# Reading a nanobody interface with an Achromobacter immunity protein

How does a binder cover a surface that is both greasy and charged? On this contact-dependent growth inhibition system immunity protein from Achromobacter, the site is mostly helical, with leucines and a valine lying among glutamates, arginines and small polar residues. Burying the hydrocarbon is favorable, but burying a charge without a partner is costly.

Target sequence: MKDKKFDALGQLLGCYFHQDWPEEFATEELALSAILKAEPKDYLLRAAMEIDAILAAEMNDDELKVFMVEVLGCYFDPTYSGERPAHWLTRVQVLLMSNSAQI

Starting nanobody (VHH): QVQLVESGGGLVQAGGSLRLSCAASRSISGFAIMGWYRQAPGKQRELVADILNNGRINYADSVKGRFTIARDNAKNTAYLQMNSLKPEDTAVYYCNAHDVGDDVLPLWGQGTQVTVSS

In silico complex, binder last:
Amino acid sequence: MKDKKFDALGQLLGCYFHQDWPEEFATEELALSAILKAEPKDYLLRAAMEIDAILAAEMNDDELKVFMVEVLGCYFDPTYSGERPAHWLTRVQVLLMSNSAQI
Amino acid sequence: QVQLVESGGGLVQAGGSLRLSCAASRSISGFAIMGWYRQAPGKQRELVADILNNGRINYADSVKGRFTIARDNAKNTAYLQMNSLKPEDTAVYYCNAHDVGDDVLPLWGQGTQVTVSS
């Protein structure tokens, strides 16, 4: 795996959705809010572009769950609430792009 | 001060239909995400359907082919058409939205009860 290809997304998701993330953030919404509030806009945009590459690989749900942990360091599992990993990443991308263009 | 108000819930026989509405207090054309979640007693809240501002629509596997989400920007309203209802669809349904660039937390409606009797 070429870890530098996903440096921005891995830093954002890995630092906030780390292995013990529920001890720091009560909900996924709070962790995402912290990312959107705290991180530089150009970094949010880079992470959004990295999601394009991930989705273009067309991994199935099991492959994406492994990728999220092993490559991104992201320990949030959206399937616990019935959400497919690819859809969760797409929602994250929309939020990153929407907040990277703020005036 | 943006508010989401759900309506259209109620009691219905299995196999029946309901249409849920989510009226926003302002234009919805600026929302990045609008969607519907549901929560049954003793279960986690789950995504039912959403529509993203990039045009993508997603449905939970359990509702695909039975439910349809739509937006009506002229009426500032999102809809969830629920057909072929089953007892396992019984839950409180919540409207949800993410506004572009205002608040990084989603807006939630107060919820509307849907009860499907067999």

All structures and outcomes here are computed, and none has been tested by experiment. Residues are numbered sequentially along each chain, not by an antibody scheme. Edits are always in the binder. Each mutant is compared with the parent sequence, the best design so far, and its edits are kept only if it becomes the new parent.

## The CDRs against the target's helices

What happens with I33R and P106L? In CDR1, I33 rests against target R91 and L95, while P106 in CDR3 lies on target E29.

Prediction: Computed binding goes down sharply. The mutant has no reliable pose, so its contacts are unknown. An arginine beside target R91 may bring charge repulsion, and losing proline may loosen CDR3.

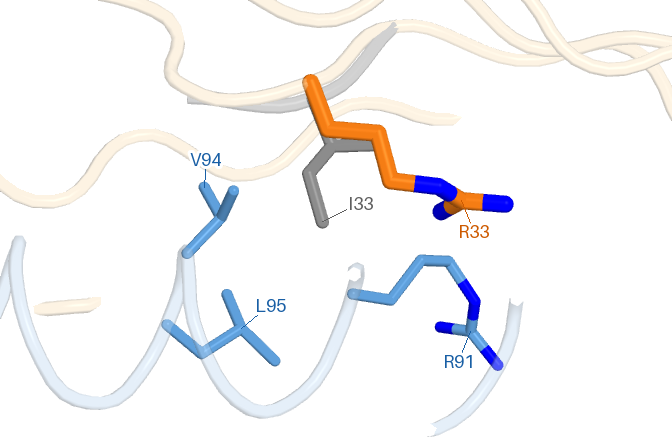
I33R near target R91, V94 and L95, overlaid on the parent's pose, with the old side chain gray, the new one orange and target residues blue. The close-ups each come from a single predicted structure, whose polar contacts are dashed; some don't hold up in repeat predictions, and the text doesn't count them.

How do D50N and L105V fare? D50 in CDR2 hydrogen-bonds to target H87, and L105 in CDR3 touches target S33.

Prediction: The pair is predicted to impair binding severely, and no dependable complex emerges. Asparagine keeps aspartate's shape but drops its charge, which may matter near target R91. The shorter valine could also contribute.

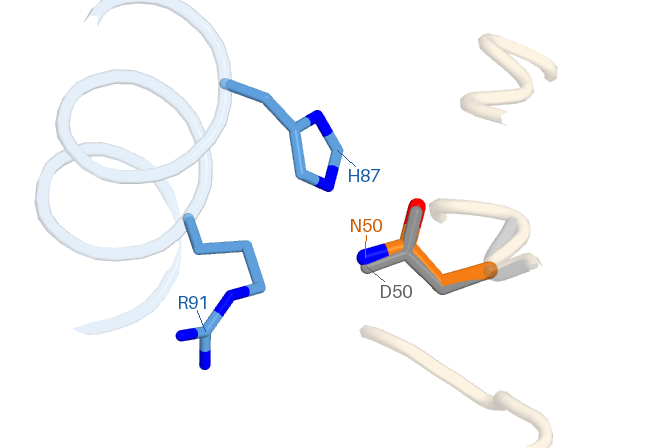
D50N overlaid on the parent's pose, with target H87 and R91.

What follows from N58L with P106V? N58 in CDR2 leans on target H87, and P106 on target E29.

Prediction: The mutant badly underperforms in silico, and its placement is uncertain. Proline 106 has again been traded for a hydrophobic residue, which makes that edit a suspect, though neither change is tested alone.

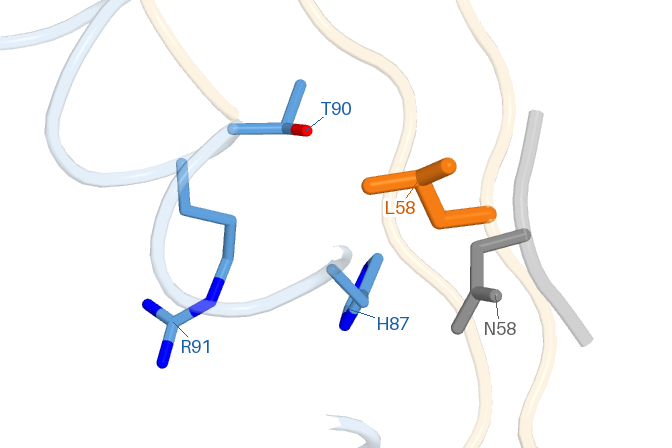
N58L beside target H87, T90 and R91.

What is the effect of L52V and V104L? L52 in CDR2 covers target T90, R91 and V94, while V104 in CDR3 meets target S33, L36 and K37.

Prediction: Predicted affinity is much lower, with no trustworthy pose. Both edits preserve hydrophobicity, so shape may be the issue: one side chain loses reach and the other needs more room.

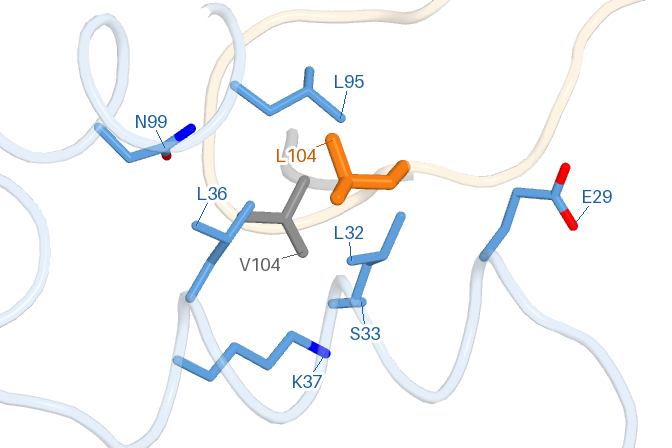
V104L with nearby target residues including S33, L36 and K37.

## Around target H87 and L95

How does the binder respond to D50G and H98F? D50 supplies the hydrogen bond to target H87, and H98 in CDR3 sits against target L95.

Prediction: Computed binding falls steeply, and the model cannot place the binder with confidence. Phenylalanine is a reasonable neighbor for leucine, so removing the aspartate side chain may be the greater cost.

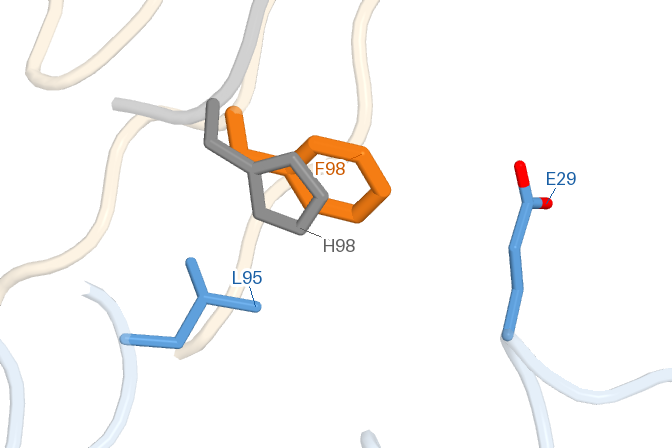
H98F overlaid on the parent's pose, with target E29 and L95.

What about L52N and L105H? These leucines contact the target at T90, R91 and V94, and at S33, respectively.

Prediction: The edits are predicted to be very harmful, leaving the pose unresolved. Both make a greasy side chain more polar, and asparagine is probably a poor cover for target V94.

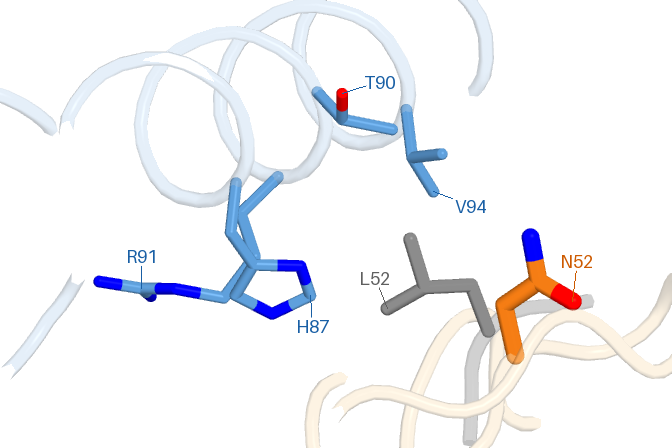
L52N overlaid on the parent's pose, with target H87, T90, R91 and V94.

What results from N58L with H98W? The original residues rest on target H87 and L95, respectively.

Prediction: This mutant outperforms the parent sequence in silico and replaces it. L58 touches target H87 and T90, while W98 spreads across target E29, L32, L36 and L95. Binder Y37 gains a hydrogen bond to target R91, although D50 lets go of target H87 and L52 of target T90. Broader hydrophobic burial probably outweighs those losses, but the credit belongs to the pair. Since L58 is accommodated here, P106V looks the likelier cause of the earlier drop.

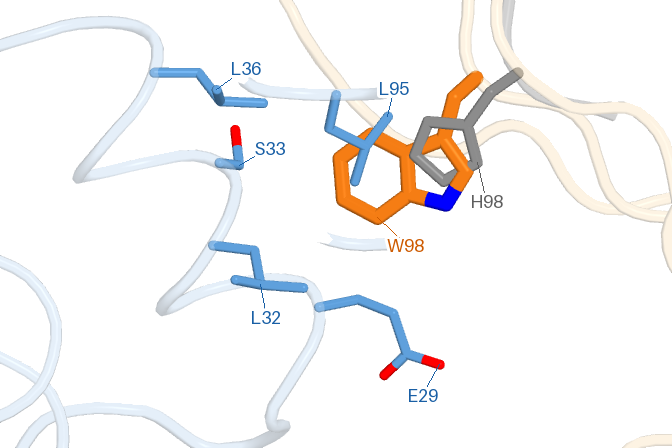
H98W among target E29, L32, S33, L36 and L95.

## The edges of the site

Where do R56S and Y59W lead? In CDR2, R56 lies along target T90 and Y59 only grazes target H87.

Prediction: Predicted affinity is lower. S56 makes no lasting contact, W59 still only brushes target H87, and binder Y37 loses its hydrogen bond to target R91. Serine seems too short to replace arginine's reach, and the larger ring adds no evident packing.

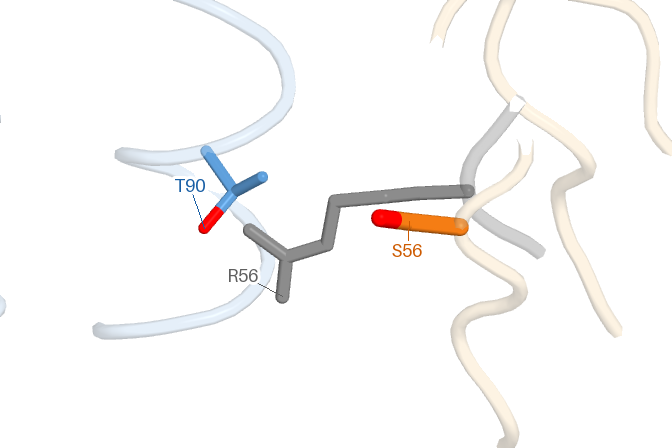
R56S near target T90.

How do D103E and V104W compare with the parent? In CDR3, D103 skims target K37, while V104 touches target L36 and makes a backbone hydrogen bond to target S33.

Prediction: Computed binding goes down. E103 gains a backbone hydrogen bond to target K37, and W104 keeps valine's contacts while adding target K37 and N99. However, the bond from binder Y37 to target R91 disappears. Extra bulk at this edge may disturb the fit elsewhere.

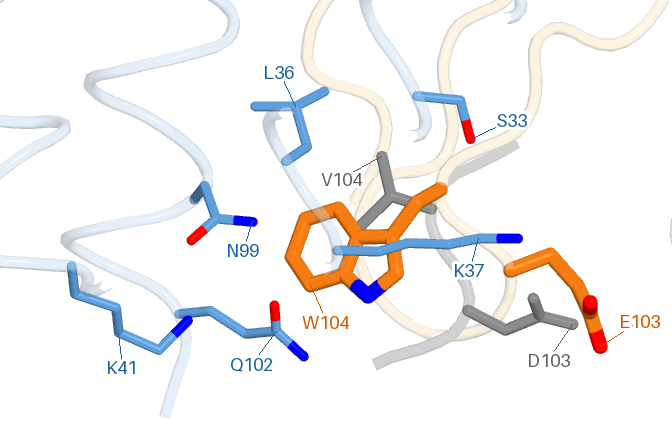
V104W and D103E with target residues including S33, L36, K37 and N99.

What do G30T in CDR1 and I57L in CDR2 do? Neither original residue has a persistent contact with the target.

Prediction: The pair is predicted to be helpful, and the mutant becomes the parent sequence. Neither new residue makes steady contact either, so the contacts do not explain the gain. Threonine might restrain a loop that glycine left flexible.

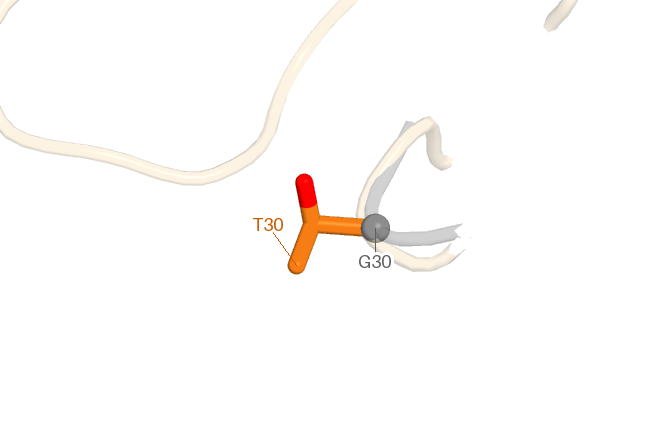
G30T, with no target residue close enough to draw.

What comes of L52I and Y59F? L52 now rests on target V94, and Y59 is at the fringe of target H87.

Prediction: Binding is predicted to be greatly impaired. I52 still meets target V94, while F59 has no steady contact. Binder I33 and L47 pick up target V94 and H87, but packing is lost between binder D50 and target R91, binder V100 and target Q102, and binder W108 and target E29. Branching nearer the backbone, or the missing hydroxyl, may alter how the binder sits.

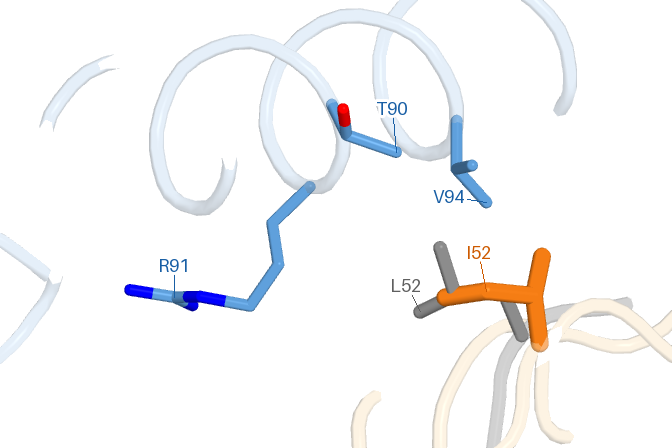
L52I beside target T90, R91 and V94.

How do G101A and L105F perform? In CDR3, G101 lightly touches target N99, and L105 brushes target L30 and S33.

Prediction: The mutant underperforms in silico. F105 settles on target L30, A101 has no steady contact, and binder L47 forms a backbone hydrogen bond with target S81. Binder V100 and W108 lose their packing on target Q102 and E29. The loop may need glycine's freedom, or the new ring may displace it.

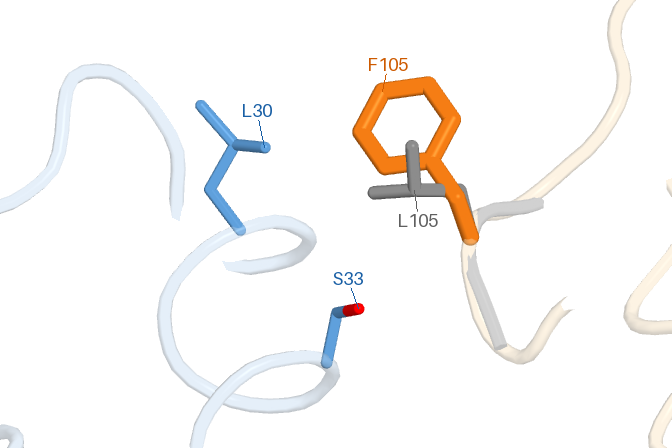
L105F near target L30 and S33.

What happens with L105R and P106S? L105 has only glancing contact with target L30 and S33, and P106 lies on target E29.

Prediction: The edits are predicted to be harmless but bring no gain, so the parent stays. R105 makes no sustained contact, and S106 still meets target E29. Binder L47 bonds to the backbone of target S81 and W98 reaches target S33, while V100 leaves target Q102. Neither leucine 105 nor proline 106 appears essential in this parent.

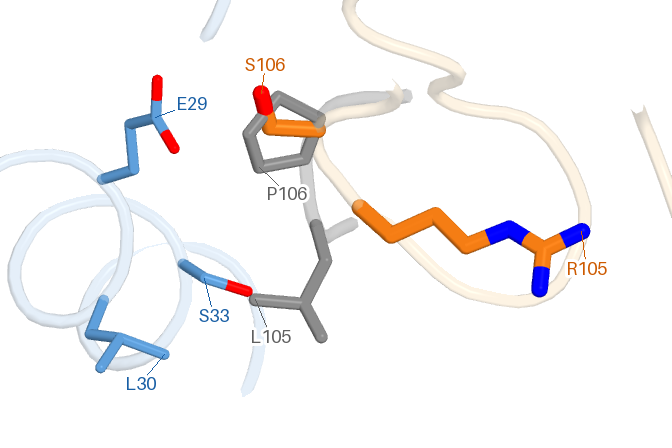
P106S and L105R with target E29, L30 and S33.

## CDR1 and CDR2 beside target V94

What is the result of S29F with N54D? S29 in CDR1 has no steady target contact, and N54 in CDR2 just grazes target V94.

Prediction: Computed binding is about unchanged, and the parent is kept. F29 makes no steady contact, and D54 remains marginal. Binder R56 gains a hydrogen bond to target Q93, while D50 and W108 lose packing on target R91 and E29. These changes may cancel.

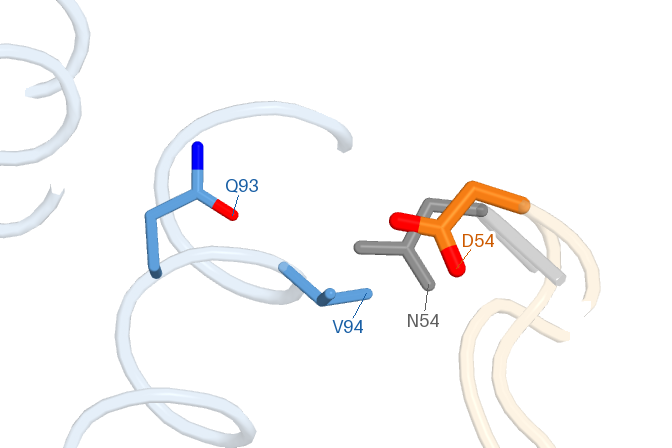
N54D near target Q93 and V94.

How do N54Y and L58N turn out? N54 skirts target V94, and L58 covers target H87 and T90.

Prediction: Predicted affinity is lower. Y54 finds no steady partner. N58 and D50 both hydrogen-bond to target H87, and L52 adds packing on target H87 and R91. Yet position 58 leaves target T90, D50 stops packing on target R91, and binder N53 loses its hydrogen bond to target S98. Leucine's coverage may be worth more than the new polar bonds, though tyrosine could share the blame.

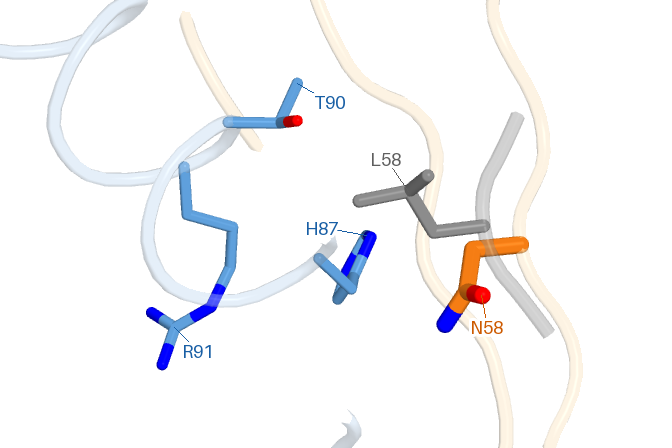
L58N beside target H87, T90 and R91.

What about S29I with N54D? As before, S29 lacks a steady contact and N54 is at the edge of target V94.

Prediction: This pair is predicted to improve binding and is carried forward. I29 makes no steady contact, and D54 still grazes target V94. Binder R56 again bonds to target Q93, perhaps oriented by the aspartate, and this time the other contacts hold. Only position 29 separates this mutant from the S29F version, so isoleucine is favored over phenylalanine, presumably through an indirect effect on CDR1.

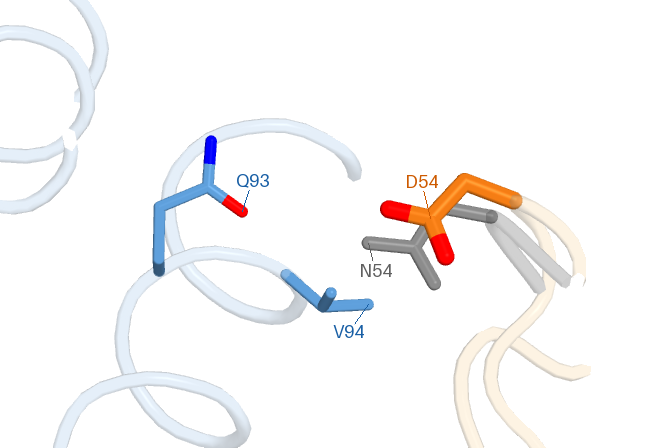
N54D with target Q93 and V94.

## The middle of the interface

What do W98Y and G101A do? W98 spans target E29 and L95, while G101 lightly touches target N99 and Q102.

Prediction: Computed binding drops a long way. Y98 keeps target L95 and hydrogen-bonds to target R91, but both it and binder W108 lose packing on target E29. A101 has no steady contact. Binder I33 and L105 gain target V94 and L30. The smaller ring may fill the space less well, although G101A also appeared in an earlier weaker mutant.

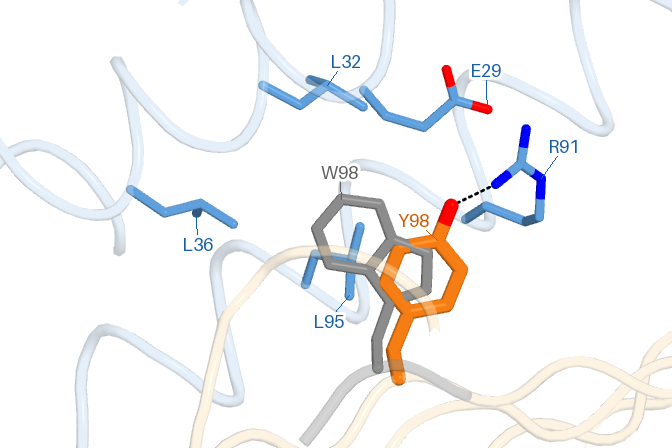
W98Y among target E29, L32, L36, R91 and L95.

How does the complex respond to D50H and V100L? D50 now forms a salt bridge with target R91, and V100 in CDR3 rests on target S98.

Prediction: The mutant falls far behind its parent in silico, and the pose shifts. H50 lies on target M97, L100 faintly touches target K5, M49, D52 and A53, and binder W108 leaves target E29. Losing the salt bridge plausibly removes an anchor, while the longer leucine may add crowding.

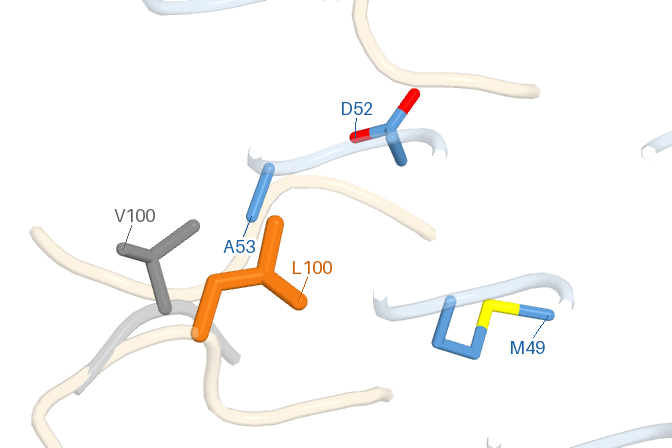
V100L near target M49, D52 and A53, with the parent binder overlaid on the mutant's pose.

## What the target wants

The best design carries S29I, G30T, N54D, I57L, N58L and H98W. It far outperforms the starting nanobody in silico, and its interface is modelled with confidence.

Final sequence: QVQLVESGGGLVQAGGSLRLSCAASRSIITFAIMGWYRQAPGKQRELVADILNDGRLLYADSVKGRFTIARDNAKNTAYLQMNSLKPEDTAVYYCNAWDVGDDVLPLWGQGTQVTVSS

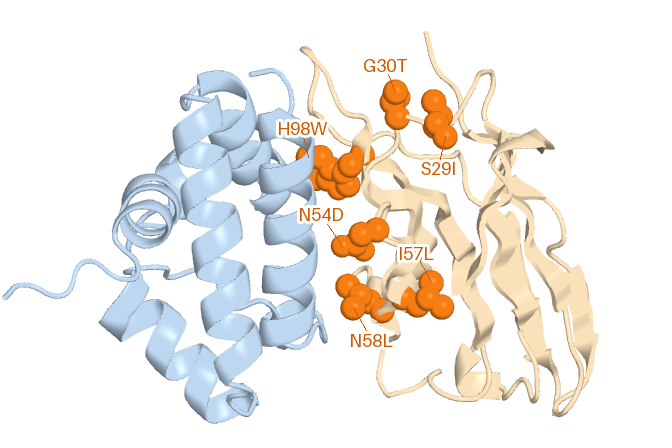
The final complex, with the target pale blue, the binder pale orange and side chains that differ from the start as orange spheres.

The predictions favor a hydrophobic center: tryptophan at binder position 98 across target E29 and L95, isoleucine at 33 on target R91 and L95, leucine at 52 on target V94, and leucine at 58 on target H87 and T90. Compact valines at 100 and 104 suit target S98 and L36, and binder W108 and P106 also cover target E29.

Around this center, the favored design pairs binder D50 and D61 with target R91 and R84 in salt bridges. Binder N53 and R56 hydrogen-bond to target S98 and Q93. Positions 29, 30, 54 and 57 make little or no contact, yet appear in the pairs predicted to help.

The predictions discourage removing the acid at 50, replacing leucine 52, shortening arginine 56, enlarging 100, 101 or 104, and placing a positive charge at 33. Hydrophobic replacements at 106 also fare poorly, whereas serine is tolerated in a later parent. Because edits come in pairs, each warning is an inference. Overall, the modelled site favors a close fit that preserves existing contacts over added bulk or hydrogen bonds for their own sake.